The target was the Corynebacterium antitoxin HigA-1: MSNSLTTTDTNNHADTEITPAPHPGEILALEFLEPMNLTQYRLAQDIGVAESQISKLIHGKISLTAPLAVRLAAYFGNSAEFWSGIQQSYDLFHARLTIDVSNIPTRKIA

The starting binder was a 125-residue nanobody: QVQLQESGGGLVQPGGSLRLSCAASGLTRRYYIMGWFRQAPGKEREFVAMINTLLRTTDYADSVKGRFTISRDNGKNTVYLQMDSLKPEDTAVYYCAAARVSQYSGTRPEDYDSWGQGTQVTVSS

This is the structural model for those sequences.
């Protein structure tokens, strides 16, 4: 077993990788809109939200909310949990950069 | 064009272990889904494990949970399947597969657009 396996295997929310977790707007633009040749305007119209909301999301100015995750999942045929999971990964990555937990004791639950 | 090459298959006794590797070439995306499937003679290709590099999550077929572990090498497009506590029922050709995250469901062969040639795993006394 290589030493690299301990840093990348089942780690869902502990972020020991140096690669930043992407904002969900980046994933929407690069993995969905661009490959599908789908405009922000068309997406906004089709899912019933303001185009400005899609633009702000893609530019990383707002978070992806649960209501928007539900709309995107319905439209793209994937799960709301996929979209919300990207937001959670982004939030946890950035929180871990700024939050000092060295003085927080661990309290075990039997 | 994504090309996948499995390695690490072989003959092992029950209770033994094997580690399969899947090396991807031509995969230029940072985020992808990579999965392992297996096919025993006379059966349909079945899901074994998958890793989603965007969500940093894994999933496993119930029949292999606790015995198999999927992982990837940091900085390389290589995915591993550690198979412990092998049983005769695990005998099959194991296939590596890859997909874009936009094609995600991850547990069906139809979800994947690139496939390796397969590597034989045989578990017998």
């Amino acid at each position: 077993m290589s030493n690299s396996l301990t840093t990348t295997d089942t780690n869902n929310h502990a972020d020991t990788e140096i690669t930043p977790a992407p904002h969900p707007g980046e994933i929407l633009a690069l993995e969905f809109l661009e490959p599908m040749n789908l405009t922000q305007y068309r997406l906004a119209q089709d899912i019933g939200v303001a185009e400005s909301q899609i633009s702000k999301l893609i530019h990383g100015k707002i978070s992806l909310t649960a209501p928007l995750a539900v709309r995107l999942a319905a439209y793209f045929g994937n799960s709301a949990e996929f979209w919300s999971g990207i937001q959670q990964s982004y939030d946890l990555f950035h929180a871990r950069l700024t939050i000092d937990v060295s003085n927080i004791p661990t309290r075990k639950i039997a | 064009q994504v090309q996948l090459q499995e390695s690490g298959g072989g003959l092992v006794q029950p209770g033994g272990s094997l580690r399969l590797s899947c090396a991807a070439s031509g995969l230029t995306r940072r985020y992808y889904i990579m999965g392992w499937f297996r096919q025993a003679p006379g059966k349909e290709r079945e899901f074994v494990a998958m890793i989603n590099t965007l969500l940093r999550t894994t999933d496993y077929a119930d029949s292999v949970k606790g015995r198999f572990t999927i992982s990837r090498d940091n900085g390389k497009n290589t995915v591993y399947l550690q198979m412990d506590s092998l049983k005769p029922e695990d005998t099959a050709v194991y296939y590596c597969a890859a997909a874009r995250v936009s094609q995600y469901s991850g547990t069906r062969p139809e979800d994947y657009d690139s496939w390796g040639q397969g590597t034989q795993v045989t578990v017998s006394s």

Residues are numbered sequentially along each chain, without an antibody numbering scheme. All structures were computed, and every effect on binding is a prediction rather than a measurement.

The nanobody sat with L54 and L55 of CDR2 against a nonpolar patch formed by the target's loop residue P22 and helical I27, F82, G85 and I86. Y31 of CDR1 shared that patch, while CDR3 lay along the target's E31, F32 and P35. Binder R56 and framework R72 reached the target's loop at T19 and E17, respectively.

## Candidate 1: R29S

R29, in CDR1, only grazed the target's E31. With R29S, the predicted association improved, and the substitution was carried forward. Serine hydrogen-bonded to that glutamate, while the pose shifted and binder R72 lost its salt bridge to target E17. A short hydroxyl side chain probably suited the spacing better than a long arginine.

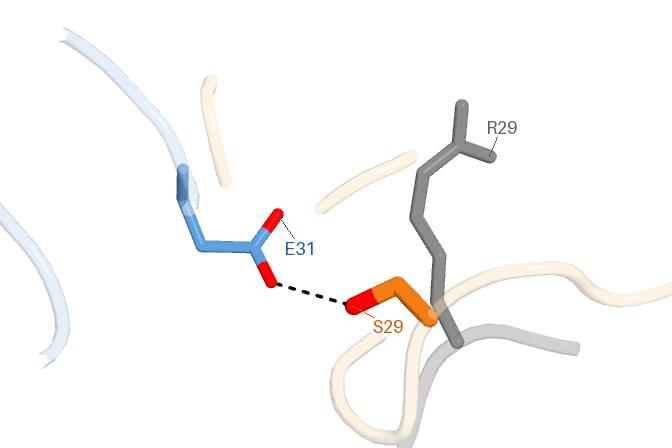
R29S beside target E31, with the old side chain in gray, the new one in orange and target residues in blue. The close-ups each come from a single predicted structure, whose polar contacts are dashed; the discussion ignores those that don't recur across predictions.

## Candidate 2: L54G/Y104D

L54 packed against target P22, I27, F82 and I86, while Y104 of CDR3 brushed target S79 and F82. Predicted affinity declined from the best design so far. Glycine kept only glancing contact with target P22 and I27, and aspartate remained peripheral. Binder Y31 gained contacts in the shifted pose, but binder R56 lost a hydrogen bond. Lost leucine packing was the likeliest cause, though the pairing left that open.

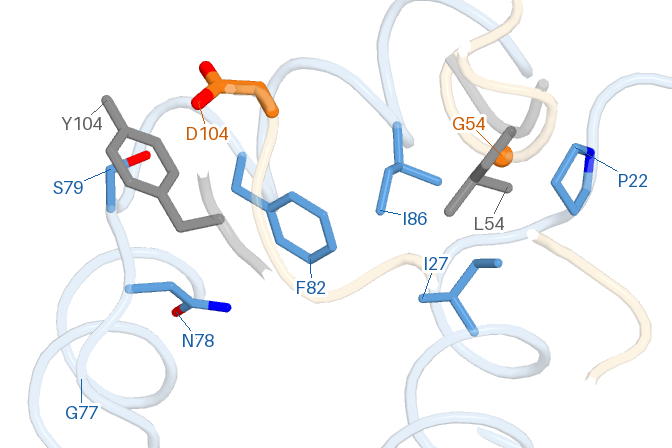
L54G/Y104D among target P22, I27, S79, F82 and I86.

## Candidate 3: R56S/S102Y

R56, in CDR2, hydrogen-bonded to the backbone of target T19 and P20 and lay against A21; S102, in CDR3, rested on target F32. Modelled affinity was neither raised nor lowered, so neither substitution was kept. The pose moved, leaving S56 skimming target L5. Y102 still met target F32 and added a backbone hydrogen bond to N78, which may have offset the arginine's lost bonds.

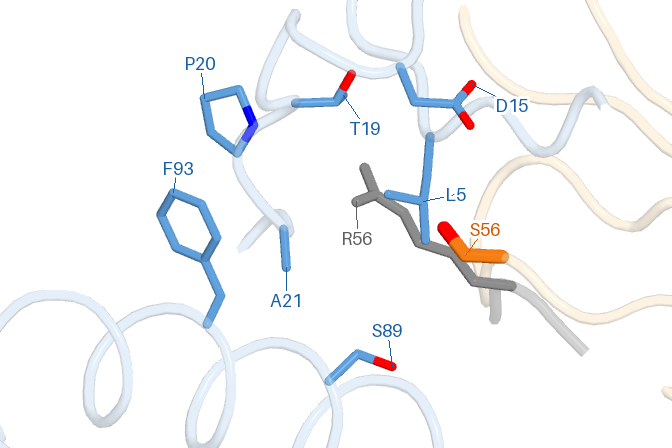
R56S with target L5, T19, P20 and A21.

## Candidate 4: R30G/Y104A

R30, in CDR1, lightly touched target T19, and Y104 lay at the edge of target S79 and F82. The computed binder performed like the best design so far. After a shift in pose, glycine grazed target E31 and alanine had no stable contact. Apparently neither long side chain had contributed much in this arrangement.

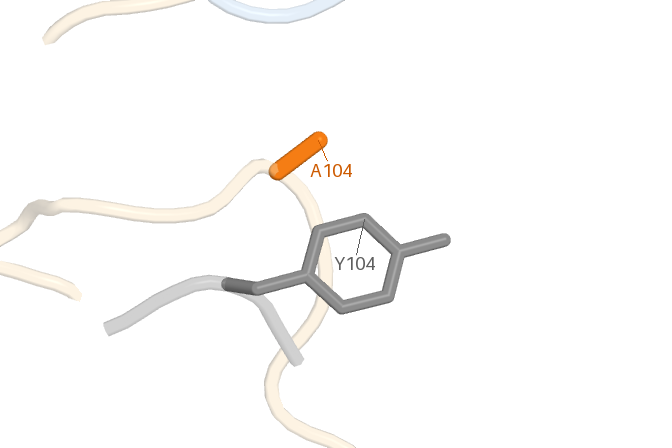
Y104A, with the old binder laid onto the new pose and no target residue near enough to draw.

## Candidate 5: L55V

L55 lay against target G85 and I86. The model suggested that L55V hindered recognition. Valine met the same two residues, so the contacts alone did not explain the decline. Glycine leaves an open spot on a helix surface, which leucine's longer reach may have filled better.

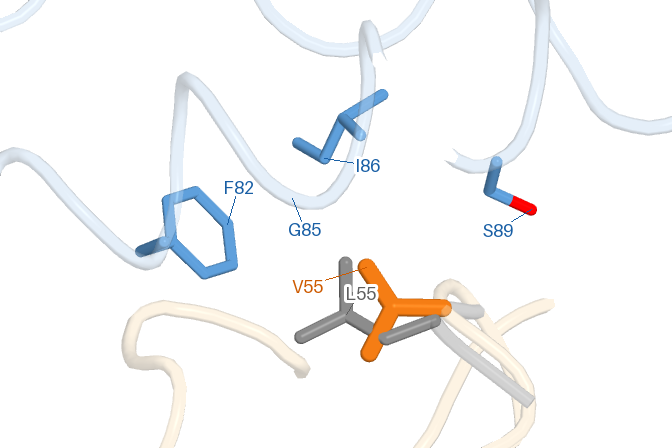
L55V against target F82, G85, I86 and S89.

## Candidate 6: L55G

L55G removed the side chain covering target G85 and I86 altogether. The predicted association deteriorated sharply, and the binder could not be placed reliably. Together with the milder loss for valine, this suggested that nonpolar bulk here helped anchor the complex.

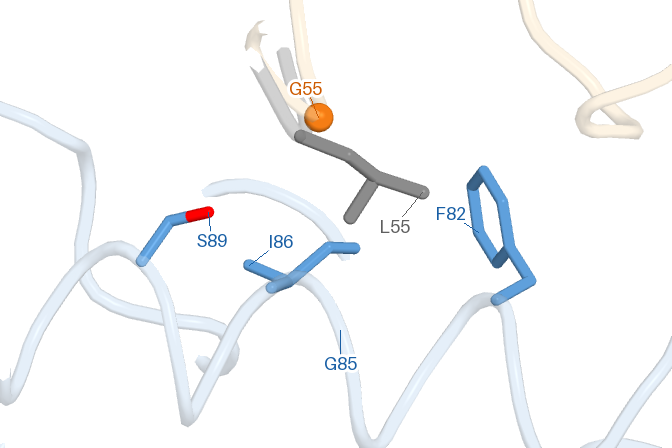
L55G near target F82, G85, I86 and S89.

## Candidate 7: M34R/Y104T

M34, in CDR1, had no consistent target contact, and Y104 had only its light ones with target S79 and F82. Predicted affinity did not depart from the best design so far. Neither new side chain engaged the target. In the altered pose, binder R30 formed salt bridges to target E31 and E34, while binder S29 and Y31 lost contacts, plausibly an even exchange.

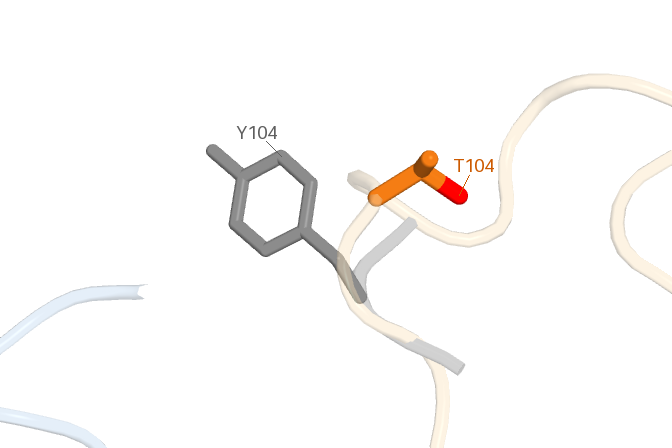
Y104T, with the old binder laid onto the new pose and no target residue within drawing range.

## Candidate 8: R56G/Y104T

This pair removed the arginine bonded to the backbone of target T19 and P20, and the tyrosine skirting target S79 and F82. Modelled affinity stayed about level. The binder shifted, and neither replacement held a contact. The arginine's bonds thus looked dispensable, perhaps because water can satisfy an exposed loop about as well.

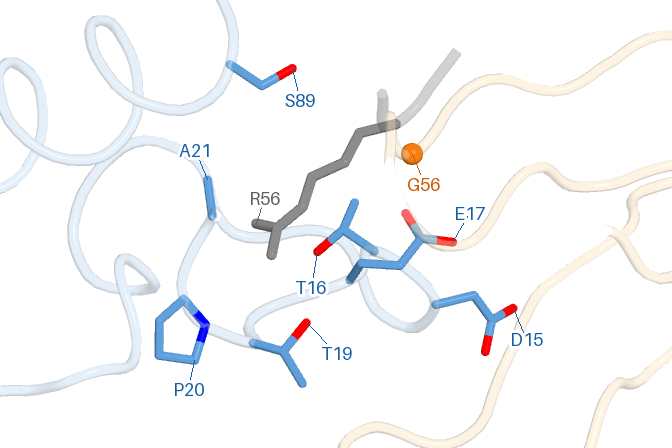
R56G beside target E17, T19, P20 and A21.

## Candidate 9: R56V/R100I

R56 held the target's T19–A21 stretch, and R100 of CDR3 formed a salt bridge with target E31. In the prediction, this binder underperformed the best design so far. The pose changed, valine made no lasting contact, and isoleucine only brushed the glutamate. Since other replacements at 56 had been tolerated, the lost charge pair was the stronger suspect, although it was never tested alone.

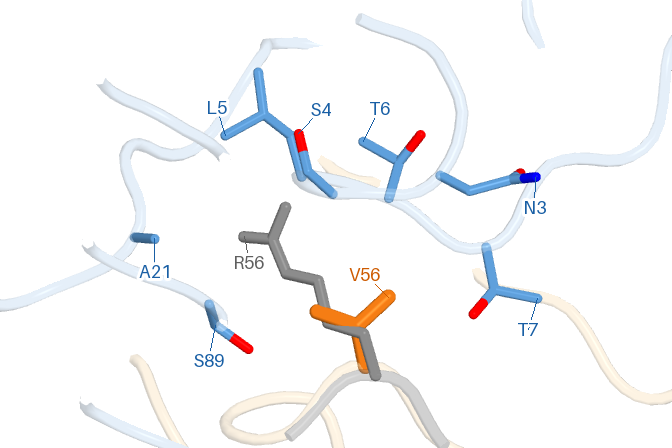
R56V with target N3 through T7, A21 and S89.

## Candidate 10: L54S

L54 sat among target P22, I27, F82 and I86. The model suggested that L54S severely hindered recognition, and it gave no dependable pose. A small polar side chain presumably could not fill this greasy hollow. Why the earlier glycine variant had suffered less was unclear.

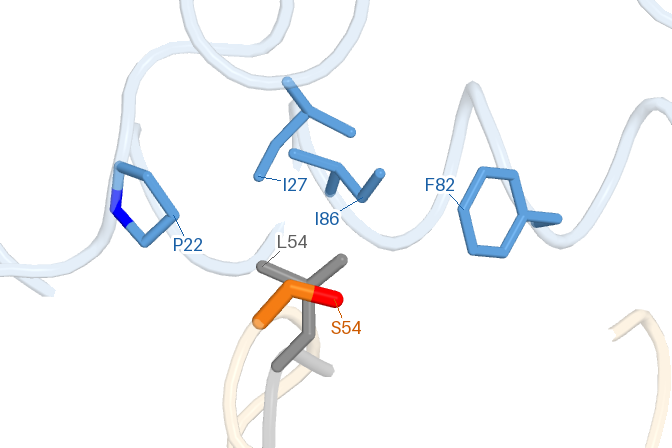
L54S among target P22, I27, F82 and I86.

## Candidate 11: L55K/Y104N

L55 covered target G85 and I86, while Y104 just reached target S79 and F82. The predicted association weakened greatly, with no convincing placement of the binder. Position 104 had accepted other replacements, so the likelier culprit was lysine, which would bring a charge onto a nonpolar surface.

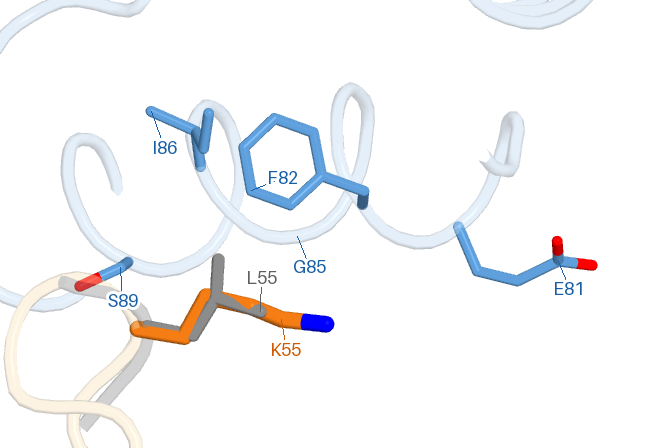
L55K, laid onto the earlier design's pose, near target E81, F82, G85, I86 and S89.

## Candidate 12: L54F

L54F put an aromatic ring where leucine had contacted target P22, I27, F82 and I86. Predicted affinity fell far below the best design so far, and the pose was again undefined. Hydrophobicity alone seemed insufficient: with smaller residues also faring badly, the hollow probably selected for leucine's size and shape.

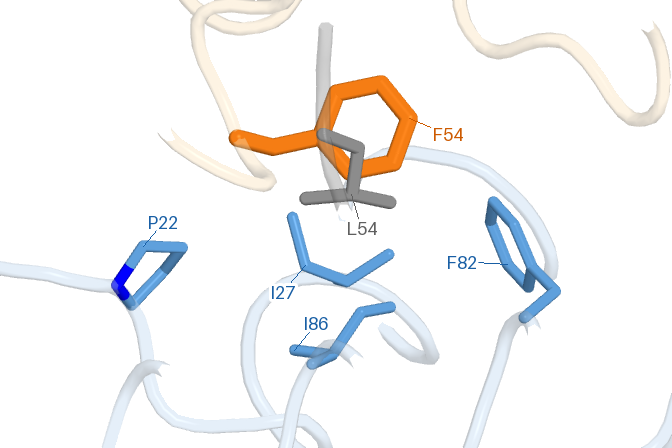
L54F among target P22, I27, F82 and I86.

## Candidate 13: S102T/G106A

In CDR3, S102 rested on target F32, and G106 had no persistent contact. Modelled affinity rose, and both substitutions were carried forward. In a shifted pose, threonine kept the contact with target F32 and gained a backbone hydrogen bond to N78; alanine stayed clear of the target. The added methyl groups may have improved packing or steadied the loop, but their effects were not separated.

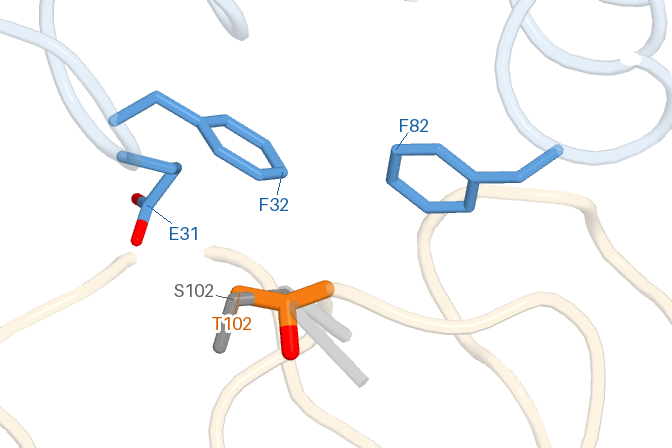
S102T beside target E31, F32 and F82.

## Candidate 14: Y31L/Y104T

Y31 packed on target P22 and I27, and Y104 by now lay against target E81 and F82. The computed binder far outperformed the best design so far and replaced it. Leucine settled against target E31, while threonine kept the partners of Y104. As the binder reseated, its R30 gained packing on target I27 and a backbone hydrogen bond to E31, and its T102 packed on target N78. Binder S29 and R100 lost hydrogen bonds to target E31. The smaller side chains probably allowed a closer fit, though neither was tried alone.

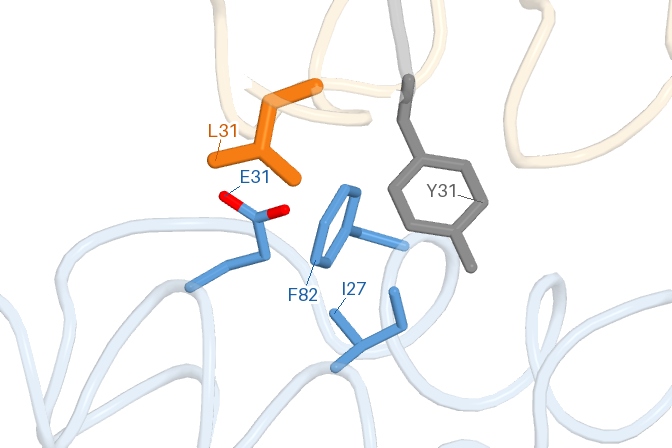
Y31L near target I27, E31 and F82, with the old binder laid onto the new pose.

## Candidate 15: L31N/Q103S

L31 leaned on target E31, and Q103 of CDR3 on target N78. The model suggested that this pair strongly hindered recognition. Asparagine only skimmed target P22 and I27, and serine grazed target F82. The pose shifted, and binder R30 and T102 gave up their newly won contacts. Restored hydrogen bonds from binder S29 and R100 apparently could not replace that packing.

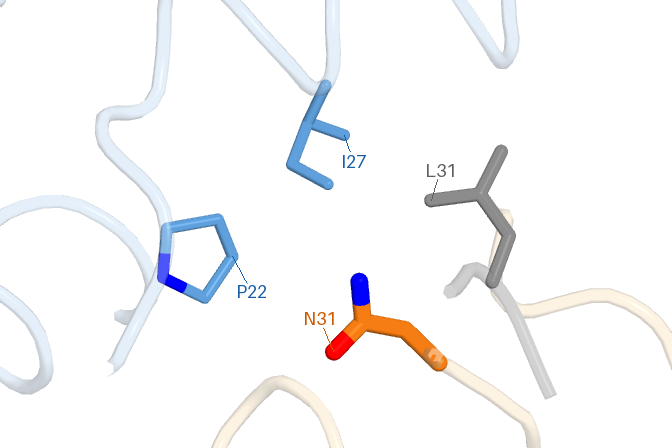
L31N near target P22 and I27, with the old binder laid onto the new pose.

## Candidate 16: L31Y/T102S

These reversions replaced the leucine against target E31 and the threonine against target F32, N78 and F82. The predicted association deteriorated markedly. Tyrosine returned to target P22 and I27, and binder R30 again lost its packing on target I27 and its backbone bond to E31. Serine kept target F32 and the hydrogen bond to N78, but lost packing on N78 and F82. Both reversions may have contributed; T104, still present, was not enough to preserve the gain.

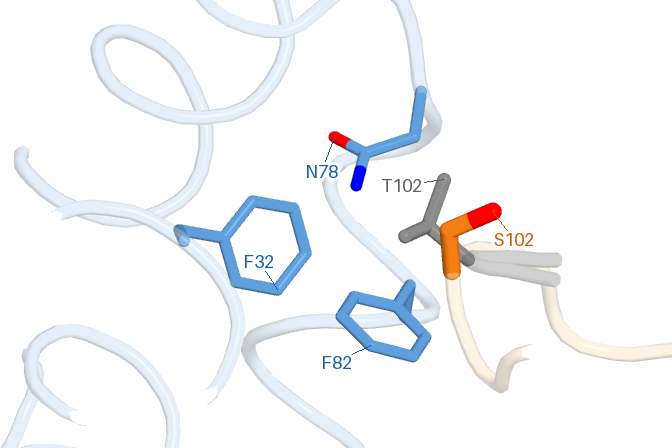
T102S beside target F32, N78 and F82.

## The final design

Candidate 14 was the best overall, carrying R29S/Y31L/S102T/Y104T/G106A. It was predicted to bind far better than the start, with a confidently modelled interface.

Its sequence was: QVQLQESGGGLVQPGGSLRLSCAASGLTSRLYIMGWFRQAPGKEREFVAMINTLLRTTDYADSVKGRFTISRDNGKNTVYLQMDSLKPEDTAVYYCAAARVTQTSATRPEDYDSWGQGTQVTVSS

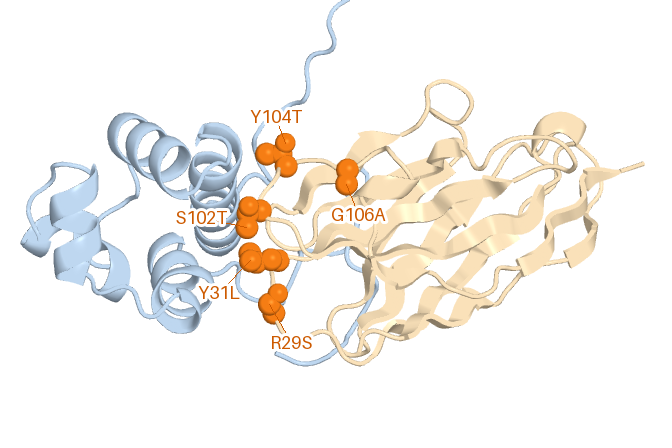
The final complex, with the target in pale blue, the binder in pale orange and side chains that differ from the start as orange spheres.

For this target, the predictions favored leucine at binder position 54, in the hollow of target P22, I27, F82 and I86, and at 55, over target G85 and I86. They also favored binder L31 and T102 together, alongside R30 bridging target E26 and E31 and Q103 against target N78. Binder positions 56 and 104 seemed more forgiving, at least in the earlier poses. The changes to avoid were smaller, polar or aromatic residues at 54, shorter or charged ones at 55 and, less certainly because they came in pairs, isoleucine at 100 or any move away from leucine at 31.